The starting design was a 73-residue minibinder with two helices, modelled against the flagellar protein FliT from Petrotogaceae, possibly just one domain of it.

Target sequence: MSEEKIEFLLSEIGNIENNLDNSLKNSDFEGFSKSLEERYLLLKQLEYYKTDPRVLEVVNSILKKDSARHDLIIDQINKLKVNQLQIQKSKKAMKNGYLKVEEGMRRHNINKSG

Starting binder: MKEKELTEEEKEKKKNIEFLFKLKKLLKNFFKNFMILKAIIKGIKGEDDDDVEKEYAKEYKDIVDDLADLISK

In silico complex, binder last:
Amino acid sequence: MSEEKIEFLLSEIGNIENNLDNSLKNSDFEGFSKSLEERYLLLKQLEYYKTDPRVLEVVNSILKKDSARHDLIIDQINKLKVNQLQIQKSKKAMKNGYLKVEEGMRRHNINKSG
Amino acid sequence: MKEKELTEEEKEKKKNIEFLFKLKKLLKNFFKNFMILKAIIKGIKGEDDDDVEKEYAKEYKDIVDDLADLISK
């Protein structure tokens, strides 16, 4: 019956919502993306029942949660950008330091390495 | 093929490219979900993949392209 189908879909979506939160907590982007694919398929089925107040209530709840999830994902992307910039700066600094040491060692080899 | 130095650098670059691909997929899937959630609330039919791609480009392309540029350099 339609009631049982709605309850099944909402229950499965609830389980996936937990998986989404766990994936973000663990920075598991692949797991998060897979859970989104699963949720999409369930939401397509749930769309058929969109006149039910429970469906609208759950979808509104998900939209609020997804707003927060979006902010977390963007924050993680920005942290990756900052991290990549730091890695590039560190590589440049170490390269410059290595070149200075190598130059000093060449001149020092005339007298003796110490 | 080159030796350890090129292999290690290539491994890191490959990991970054694979991560970027996963991130693009994640953001596309996320926006696809957003579109169907909106369709349900507004009582309109869910959109097809072409519409999702256009809206993805408006919302996320710059973010992903910026990260891709950083990772590629």
């Amino acid at each position: 019956m339609s009631e049982e189908k709605i309850e099944f879909l909402l229950s499965e979506i609830g389980n996936i919502e937990n998986n989404l939160d766990n994936s973000l907590k663990n920075s598991d982007f692949e797991g998060f993306s897979k859970s989104l694919e699963e949720r999409y398929l369930l939401l397509k089925q749930l769309e058929y029942y969109k006149t039910d107040p429970r469906v609208l209530e759950v979808v509104n709840s998900i939209l609020k949660k997804d707003s927060a999830r979006h902010d977390l994902i963007i924050d993680q992307i920005n942290k990756l950008k900052v991290n990549q910039l730091q890695i590039q700066k560190s590589k440049k600094a170490m390269k410059n330091g290595y070149l200075k040491v190598e130059e000093g060692m060449r001149r020092h080899n005339i007298n003796k390495s110490g | 093929m080159k030796e350890k130095e090129l292999t290690e650098e290539e491994k890191e670059k490959k990991k970054n490219i694979e991560f970027l691909f996963k991130l693009k997929k994640l953001l596309k899937n996320f926006f696809k979900n957003f579109m169907i959630l909106k369709a349900i609330i507004k009582g309109i039919k869910g959109e097809d993949d072409d519409d999702v791609e256009k809206e993805y480009a408006k919302e996320y392309k710059d973010i992903v392209d910026d990260l891709a540029d950083l990772i590629s350099k």

Everything described here, structures and outcomes alike, was computed and has had no experimental test.

The binder's first helix lay along a helical face of FliT, from target Leu80 and Phe29 at one end, past Leu36 and Tyr40, to Val59 and Leu63 at the other. Its second helix met the target between His70 and Gln88. Each round mutated the best design so far, called the template, beginning with this one. Mutated residues always belong to the binder, and the partners they touch belong to the target.

Round 1 tried F34Q, replacing a ring that packed against target Leu63. The variant scored level with the template, which was kept. Gln34 hydrogen-bonded to target Asp66 instead, so a polar contact could apparently stand in for the nonpolar one.

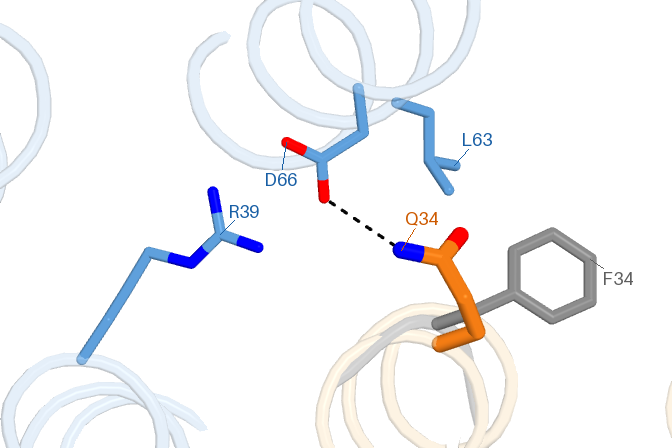
F34Q near target Arg39, Leu63 and Asp66, with the old side chain gray, the new one orange and target residues blue. Here and below, any dashes link polar atoms that lie close in one sampled model; the text goes by what most predictions agree on, which may be fewer bonds.

Round 2 made D51K in the second helix, where Asp51 had no lasting partner. The calculation favored neither version, and the template stayed. Lys51 found no partner either, which probably explains why reversing the charge mattered so little.

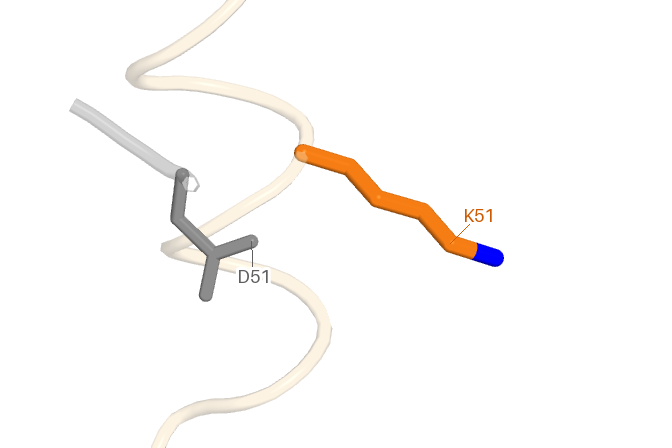
D51K, with the old binder laid onto the new pose and no target residue near enough to draw.

Round 3 combined K32Q, I40R and I41M. Lys32 had rested on target Tyr40, Ile40 on Glu47 and Val59, and Ile41 on Val59, Asn60 and Leu63. The variant scored far below the template and could not be placed reliably on the target. A long, charged arginine may have fitted poorly beside target Val59, but any of the three mutations could have contributed.

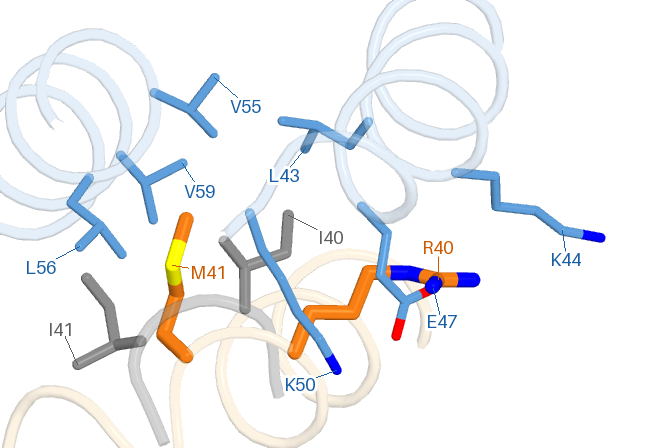
I40R and I41M laid onto the earlier pose, near target Leu43, Glu47, Leu56 and Val59.

Round 4 paired N33Q with L37M. Asn33 had hydrogen-bonded to target Arg39 and the Leu36 backbone, while Leu37 packed against Leu43, Val59, Ile62 and Leu63. Predicted binding was about the same, so the template stood. Both new residues kept their predecessors' partners, as suits an amide replacing an amide and one flexible hydrophobic chain replacing another.

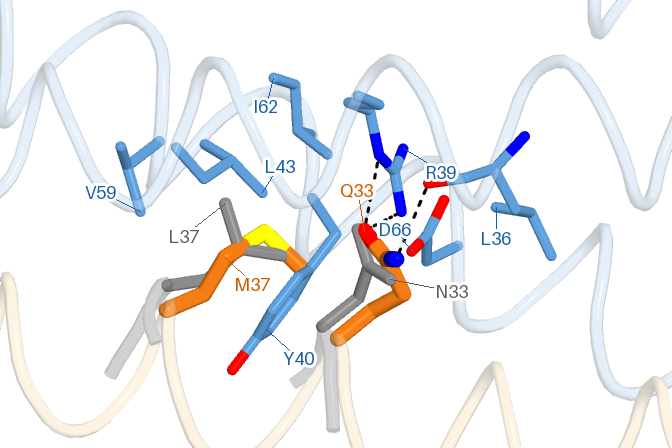
N33Q and L37M among target Leu36, Arg39, Tyr40, Leu43, Val59 and Ile62.

Round 5 tested F30L and I40N. Phe30 had reached target Phe32, Leu36, Asp66, Arg69 and His70, and Ile40 lay against Glu47 and Val59. The pair was strongly disfavored by the calculation, which found no dependable binding arrangement. Shrinking a well-connected ring and putting an amide in a largely nonpolar spot were both plausible causes.

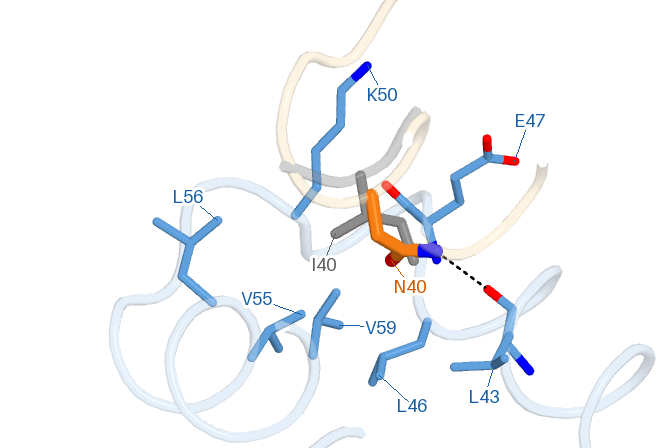
I40N beside target Leu43, Glu47, Val55 and Val59.

Round 6 introduced L26V and L37A. Leu26 had touched target Phe29, Phe32, Ser33 and Ile73, and Leu37 had touched Leu43, Val59, Ile62 and Leu63. This variant was predicted to bind more tightly and became the template. Val26 kept all its partners but Phe29, Ala37 kept only Leu63, and binder Glu9 gained a salt bridge to target Lys91. Smaller side chains may have let the helix settle more comfortably, although neither mutation was tested alone.

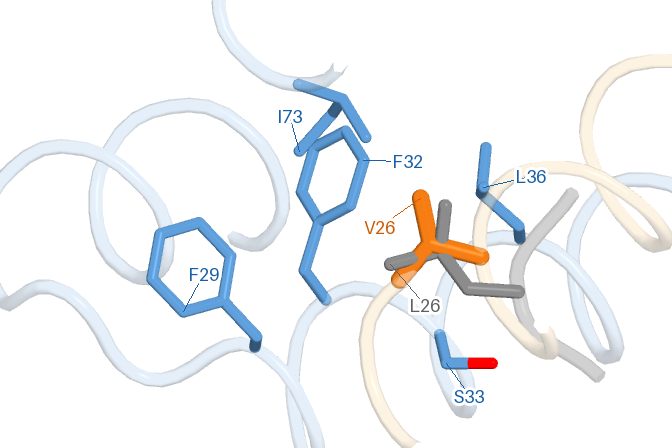
L26V facing target Phe29, Phe32, Ser33, Leu36 and Ile73.

Round 7 brought together L27P, I40W and L70H. In the new template, Leu27 packed on target Ile73, Ile74 and Ile77, Ile40 on Glu47, Lys50 and Val59, and Leu70 on Gln84, Leu85 and Gln88. The result was far inferior by the score, with no trustworthy placement. Proline disrupts helical hydrogen bonding and tryptophan needs much more room than isoleucine, so there was more than one likely culprit.

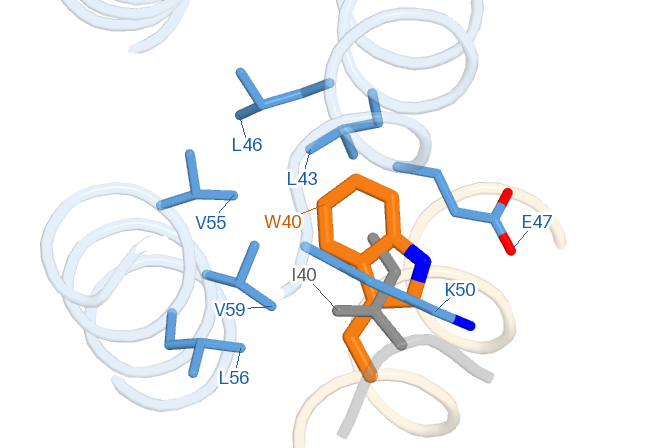
I40W near target Leu43, Glu47, Lys50 and Val59.

Round 8 made L27N and N33D, changing the leucine that met the three target isoleucines and the asparagine bonded to target Arg39 and the Leu36 backbone. Predicted binding was much weaker. Asn27 only grazed target His70, while Asp33 formed a salt bridge with Arg39 but lost the backbone hydrogen bond, which a charged carboxylate cannot donate. The new ion pair seemingly could not repay the lost packing and bonding.

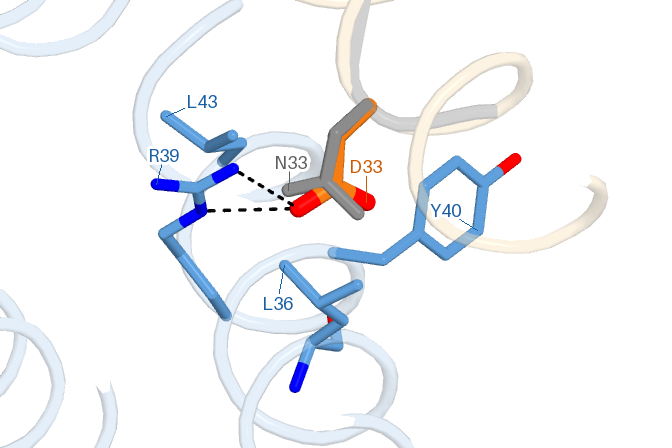
N33D with target Leu36, Arg39, Tyr40 and Leu43.

Round 9 tried F19R alone, at a ring that lay against target Phe29 and Gln76. It scored below the template. Arg19 touched only target Leu80, and the salt bridge from binder Glu9 to target Lys91 disappeared. The aromatic ring probably covered the target's Phe29 in a way that a flexible, charged chain could not.

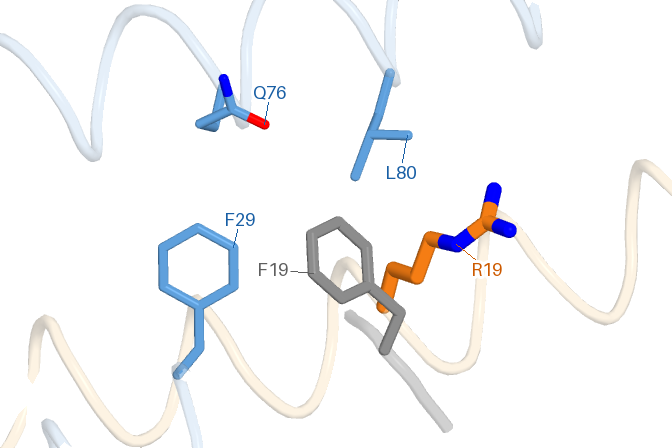
F19R near target Phe29, Gln76 and Leu80.

Round 10 coupled L27N with I40Y, at the contacts with the target's isoleucine cluster and with its Glu47, Lys50 and Val59. The calculation heavily disfavored the variant and left its position uncertain. Arginine, asparagine, tryptophan and tyrosine at binder position 40 had now all appeared in large losses. That suggested a need for a compact hydrophobic residue, though each came with other mutations, and L27N had already featured in a large loss.

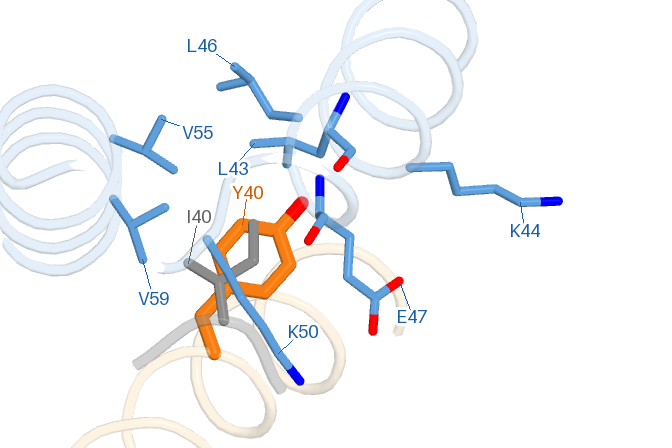
I40Y among target Leu43, Lys44, Glu47, Lys50 and Val59.

Round 11 combined N16D, F34M and A39G. Asn16 had packed on target Leu80 and Phe34 on Leu63, while Ala39 only brushed Glu47 and Lys50. The variant was inferior by the score. Asp16 added hydrogen bonds to target Asn83 and Gln84, Met34 shifted to Asp66, and Gly39 had no lasting contact. Glycine may have loosened the helix, and the Glu9 salt bridge was also lost, but the cause was not isolated.

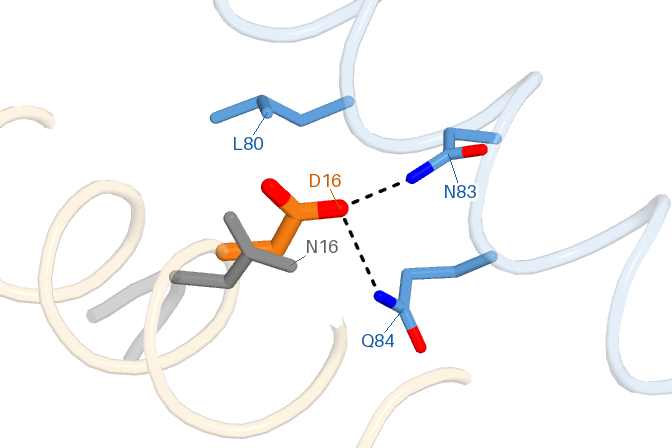
N16D beside target Leu80, Asn83 and Gln84.

Round 12 tested L20V, F30Y and F34M. Leu20 had touched target Leu80, Phe30 its five partners from Phe32 to His70, and Phe34 Leu63. The variant scored about even with the template and was not adopted. Val20 hardly reached Leu80, Tyr30 kept only Asp66 and His70, and Met34 touched both Leu63 and Asp66. Retaining a ring at position 30 may have helped, and methionine at 34 looked tolerable, at least in this company.

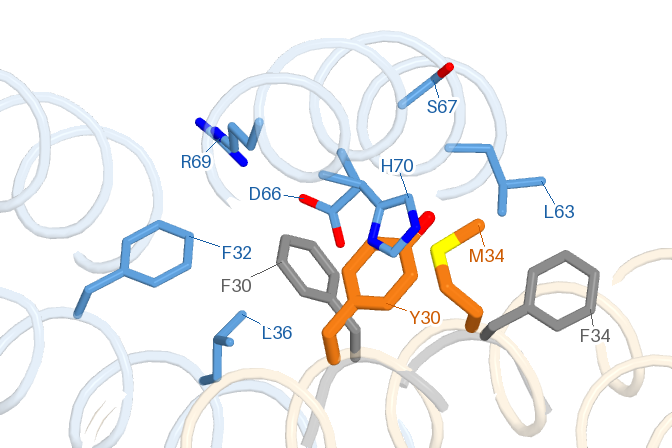
F30Y and F34M near target Phe32, Leu36, Leu63, Asp66 and His70.

Round 13 made K22Q, where the lysine by now only skimmed target Glu30. Predicted binding was essentially unchanged, as was the template. Gln22 made similarly faint contact with target Phe29 and Glu30, suggesting that the charge had contributed little.

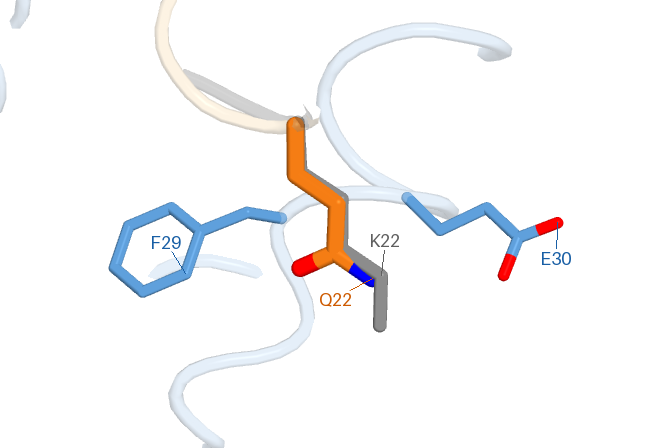
K22Q next to target Phe29 and Glu30.

Round 14 tried I71A near the binder's C-terminus, where Ile71 packed on target Leu80 and Gln84. The variant was predicted to bind more weakly. Ala71 made no lasting contact, and two polar interactions gained elsewhere did not make up the difference. The isoleucine's bulk was probably needed to cover target Leu80.

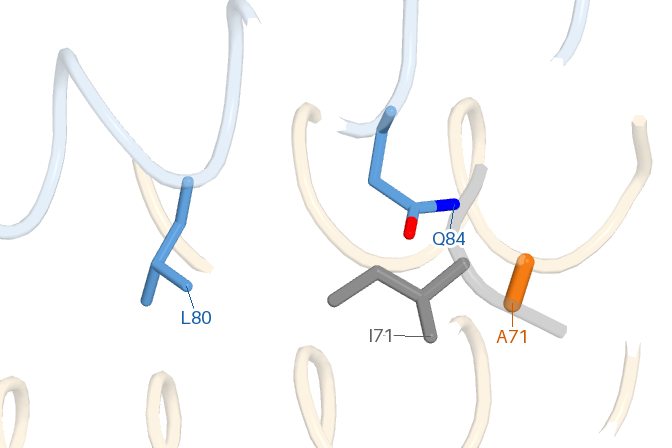
I71A opposite target Leu80 and Gln84.

Round 15 introduced N16R, K25T and D66Q. Asn16 had rested on target Leu80, Lys25 had a salt bridge with Glu37, and Asp66 had no regular partner in the template. The trio was favored by the calculation and carried forward. Arg16 hydrogen-bonded to target Gln84 and Gln66 to Lys81, while Thr25 gave up the salt bridge and just grazed Ser33. Longer polar side chains may have reached this target helix more easily, but the credit could not be divided.

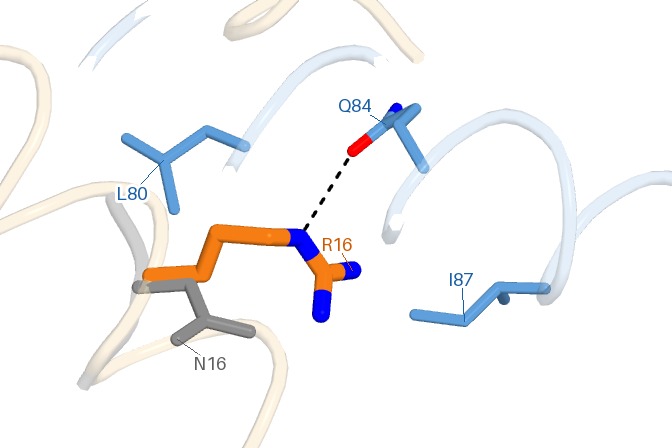
N16R near target Leu80, Gln84 and Ile87.

Round 16 combined F19R, I36V and L70I. Phe19 had packed on target Phe29, Gln76 and Leu80, Ile36 on Tyr40, Leu43 and Lys44, and Leu70 on Lys81 and Gln84. The variant scored below the new template. Val36 kept all three partners, but Arg19 retained only Leu80 and Ile70 only Gln84. Since F19R had been disfavored on its own, it likely accounted for at least part of the drop.

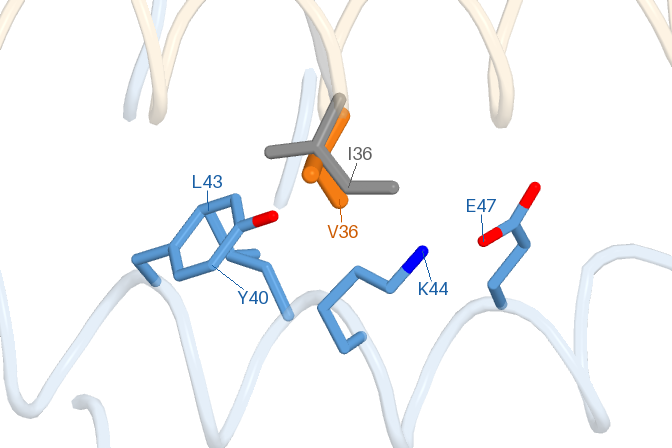
I36V against target Tyr40, Leu43, Lys44 and Glu47.

Round 17 tested L20A, K22R and L70H. Leu20 had packed on target Leu80, Lys22 lightly touched Glu30, and Leu70 lay on Lys81 and Gln84. Predicted binding was weaker. Ala20 scarcely reached Leu80, Arg22 packed on Glu30, and His70 of the binder moved onto Leu80 and bonded to its backbone. Binder Gln66 also lost its hydrogen bond to target Lys81. Giving up two leucines around this patch may have cost more than the new contacts returned.

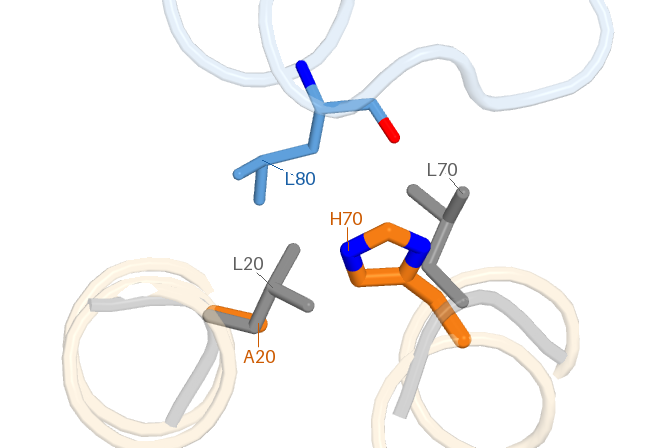
L70H and L20A around target Leu80, with the old binder laid onto the new pose.

Round 18 made I63L in the second helix, where Ile63 packed against target Ile74. The variant was superior by the score and became the template. Leu63 kept the same partner, and binder Leu70 gained contact with target Leu80, while a few first-helix contacts were lost. The contacts did not clearly explain the gain, though leucine's greater preference for helices might have helped.

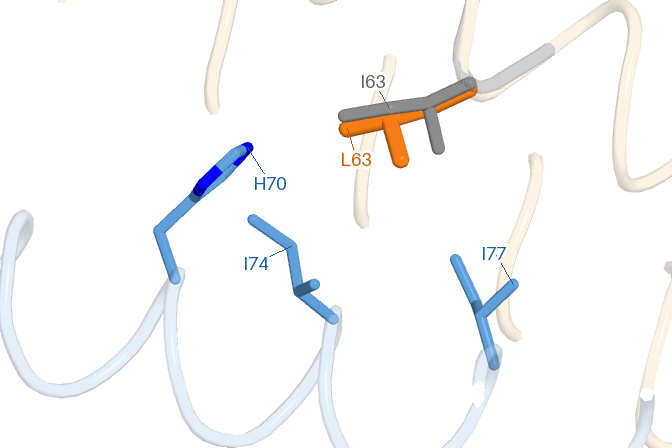
I63L near target His70, Ile74 and Ile77.

That design was the best overall, carrying N16R, K25T, L26V, L37A, I63L and D66Q. It scored far above the start, and its interface was predicted with confidence.

Final binder: MKEKELTEEEKEKKKRIEFLFKLKTVLKNFFKNFMIAKAIIKGIKGEDDDDVEKEYAKEYKDLVDQLADLISK

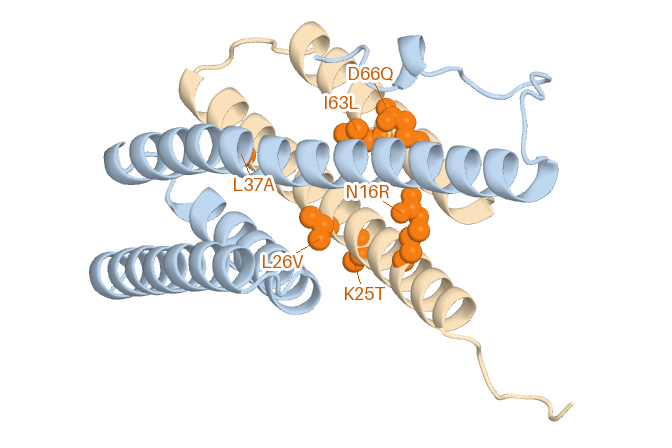
The final complex, with the target pale blue, the binder pale orange and side chains that differ from the start shown as orange spheres.

Taken together, the predictions favored a long hydrophobic stripe on the binder's first helix. Phe19 and Leu23 covered target Phe29, Phe30 sat between target Phe32 and His70, and Ile36, Ile40 and Ile41 met the stretch from target Tyr40 to Val59. Binder Leu20, Leu70 and Ile71 offered aliphatic bulk around target Leu80. Single mutations gave the firmest evidence, supporting phenylalanine over arginine at binder position 19, isoleucine over alanine at 71 and leucine over isoleucine at 63. Larger was not always better, since Val26 and Ala37 were favored as a pair.

The predictions also favored polar side chains at particular spots: an amide at binder position 33 for target Arg39 and the Leu36 backbone, and Arg16 and Gln66, introduced along with Thr25, for target Gln84 and Lys81. Binder positions 22, 34 and 51 tolerated a change of chemistry. The main things to avoid, judging from combined mutations, were proline or a polar residue in place of Leu27, and polar, charged or bulky aromatic residues in place of Ile40. A new hydrogen bond or salt bridge seldom appeared to compensate for lost hydrophobic packing.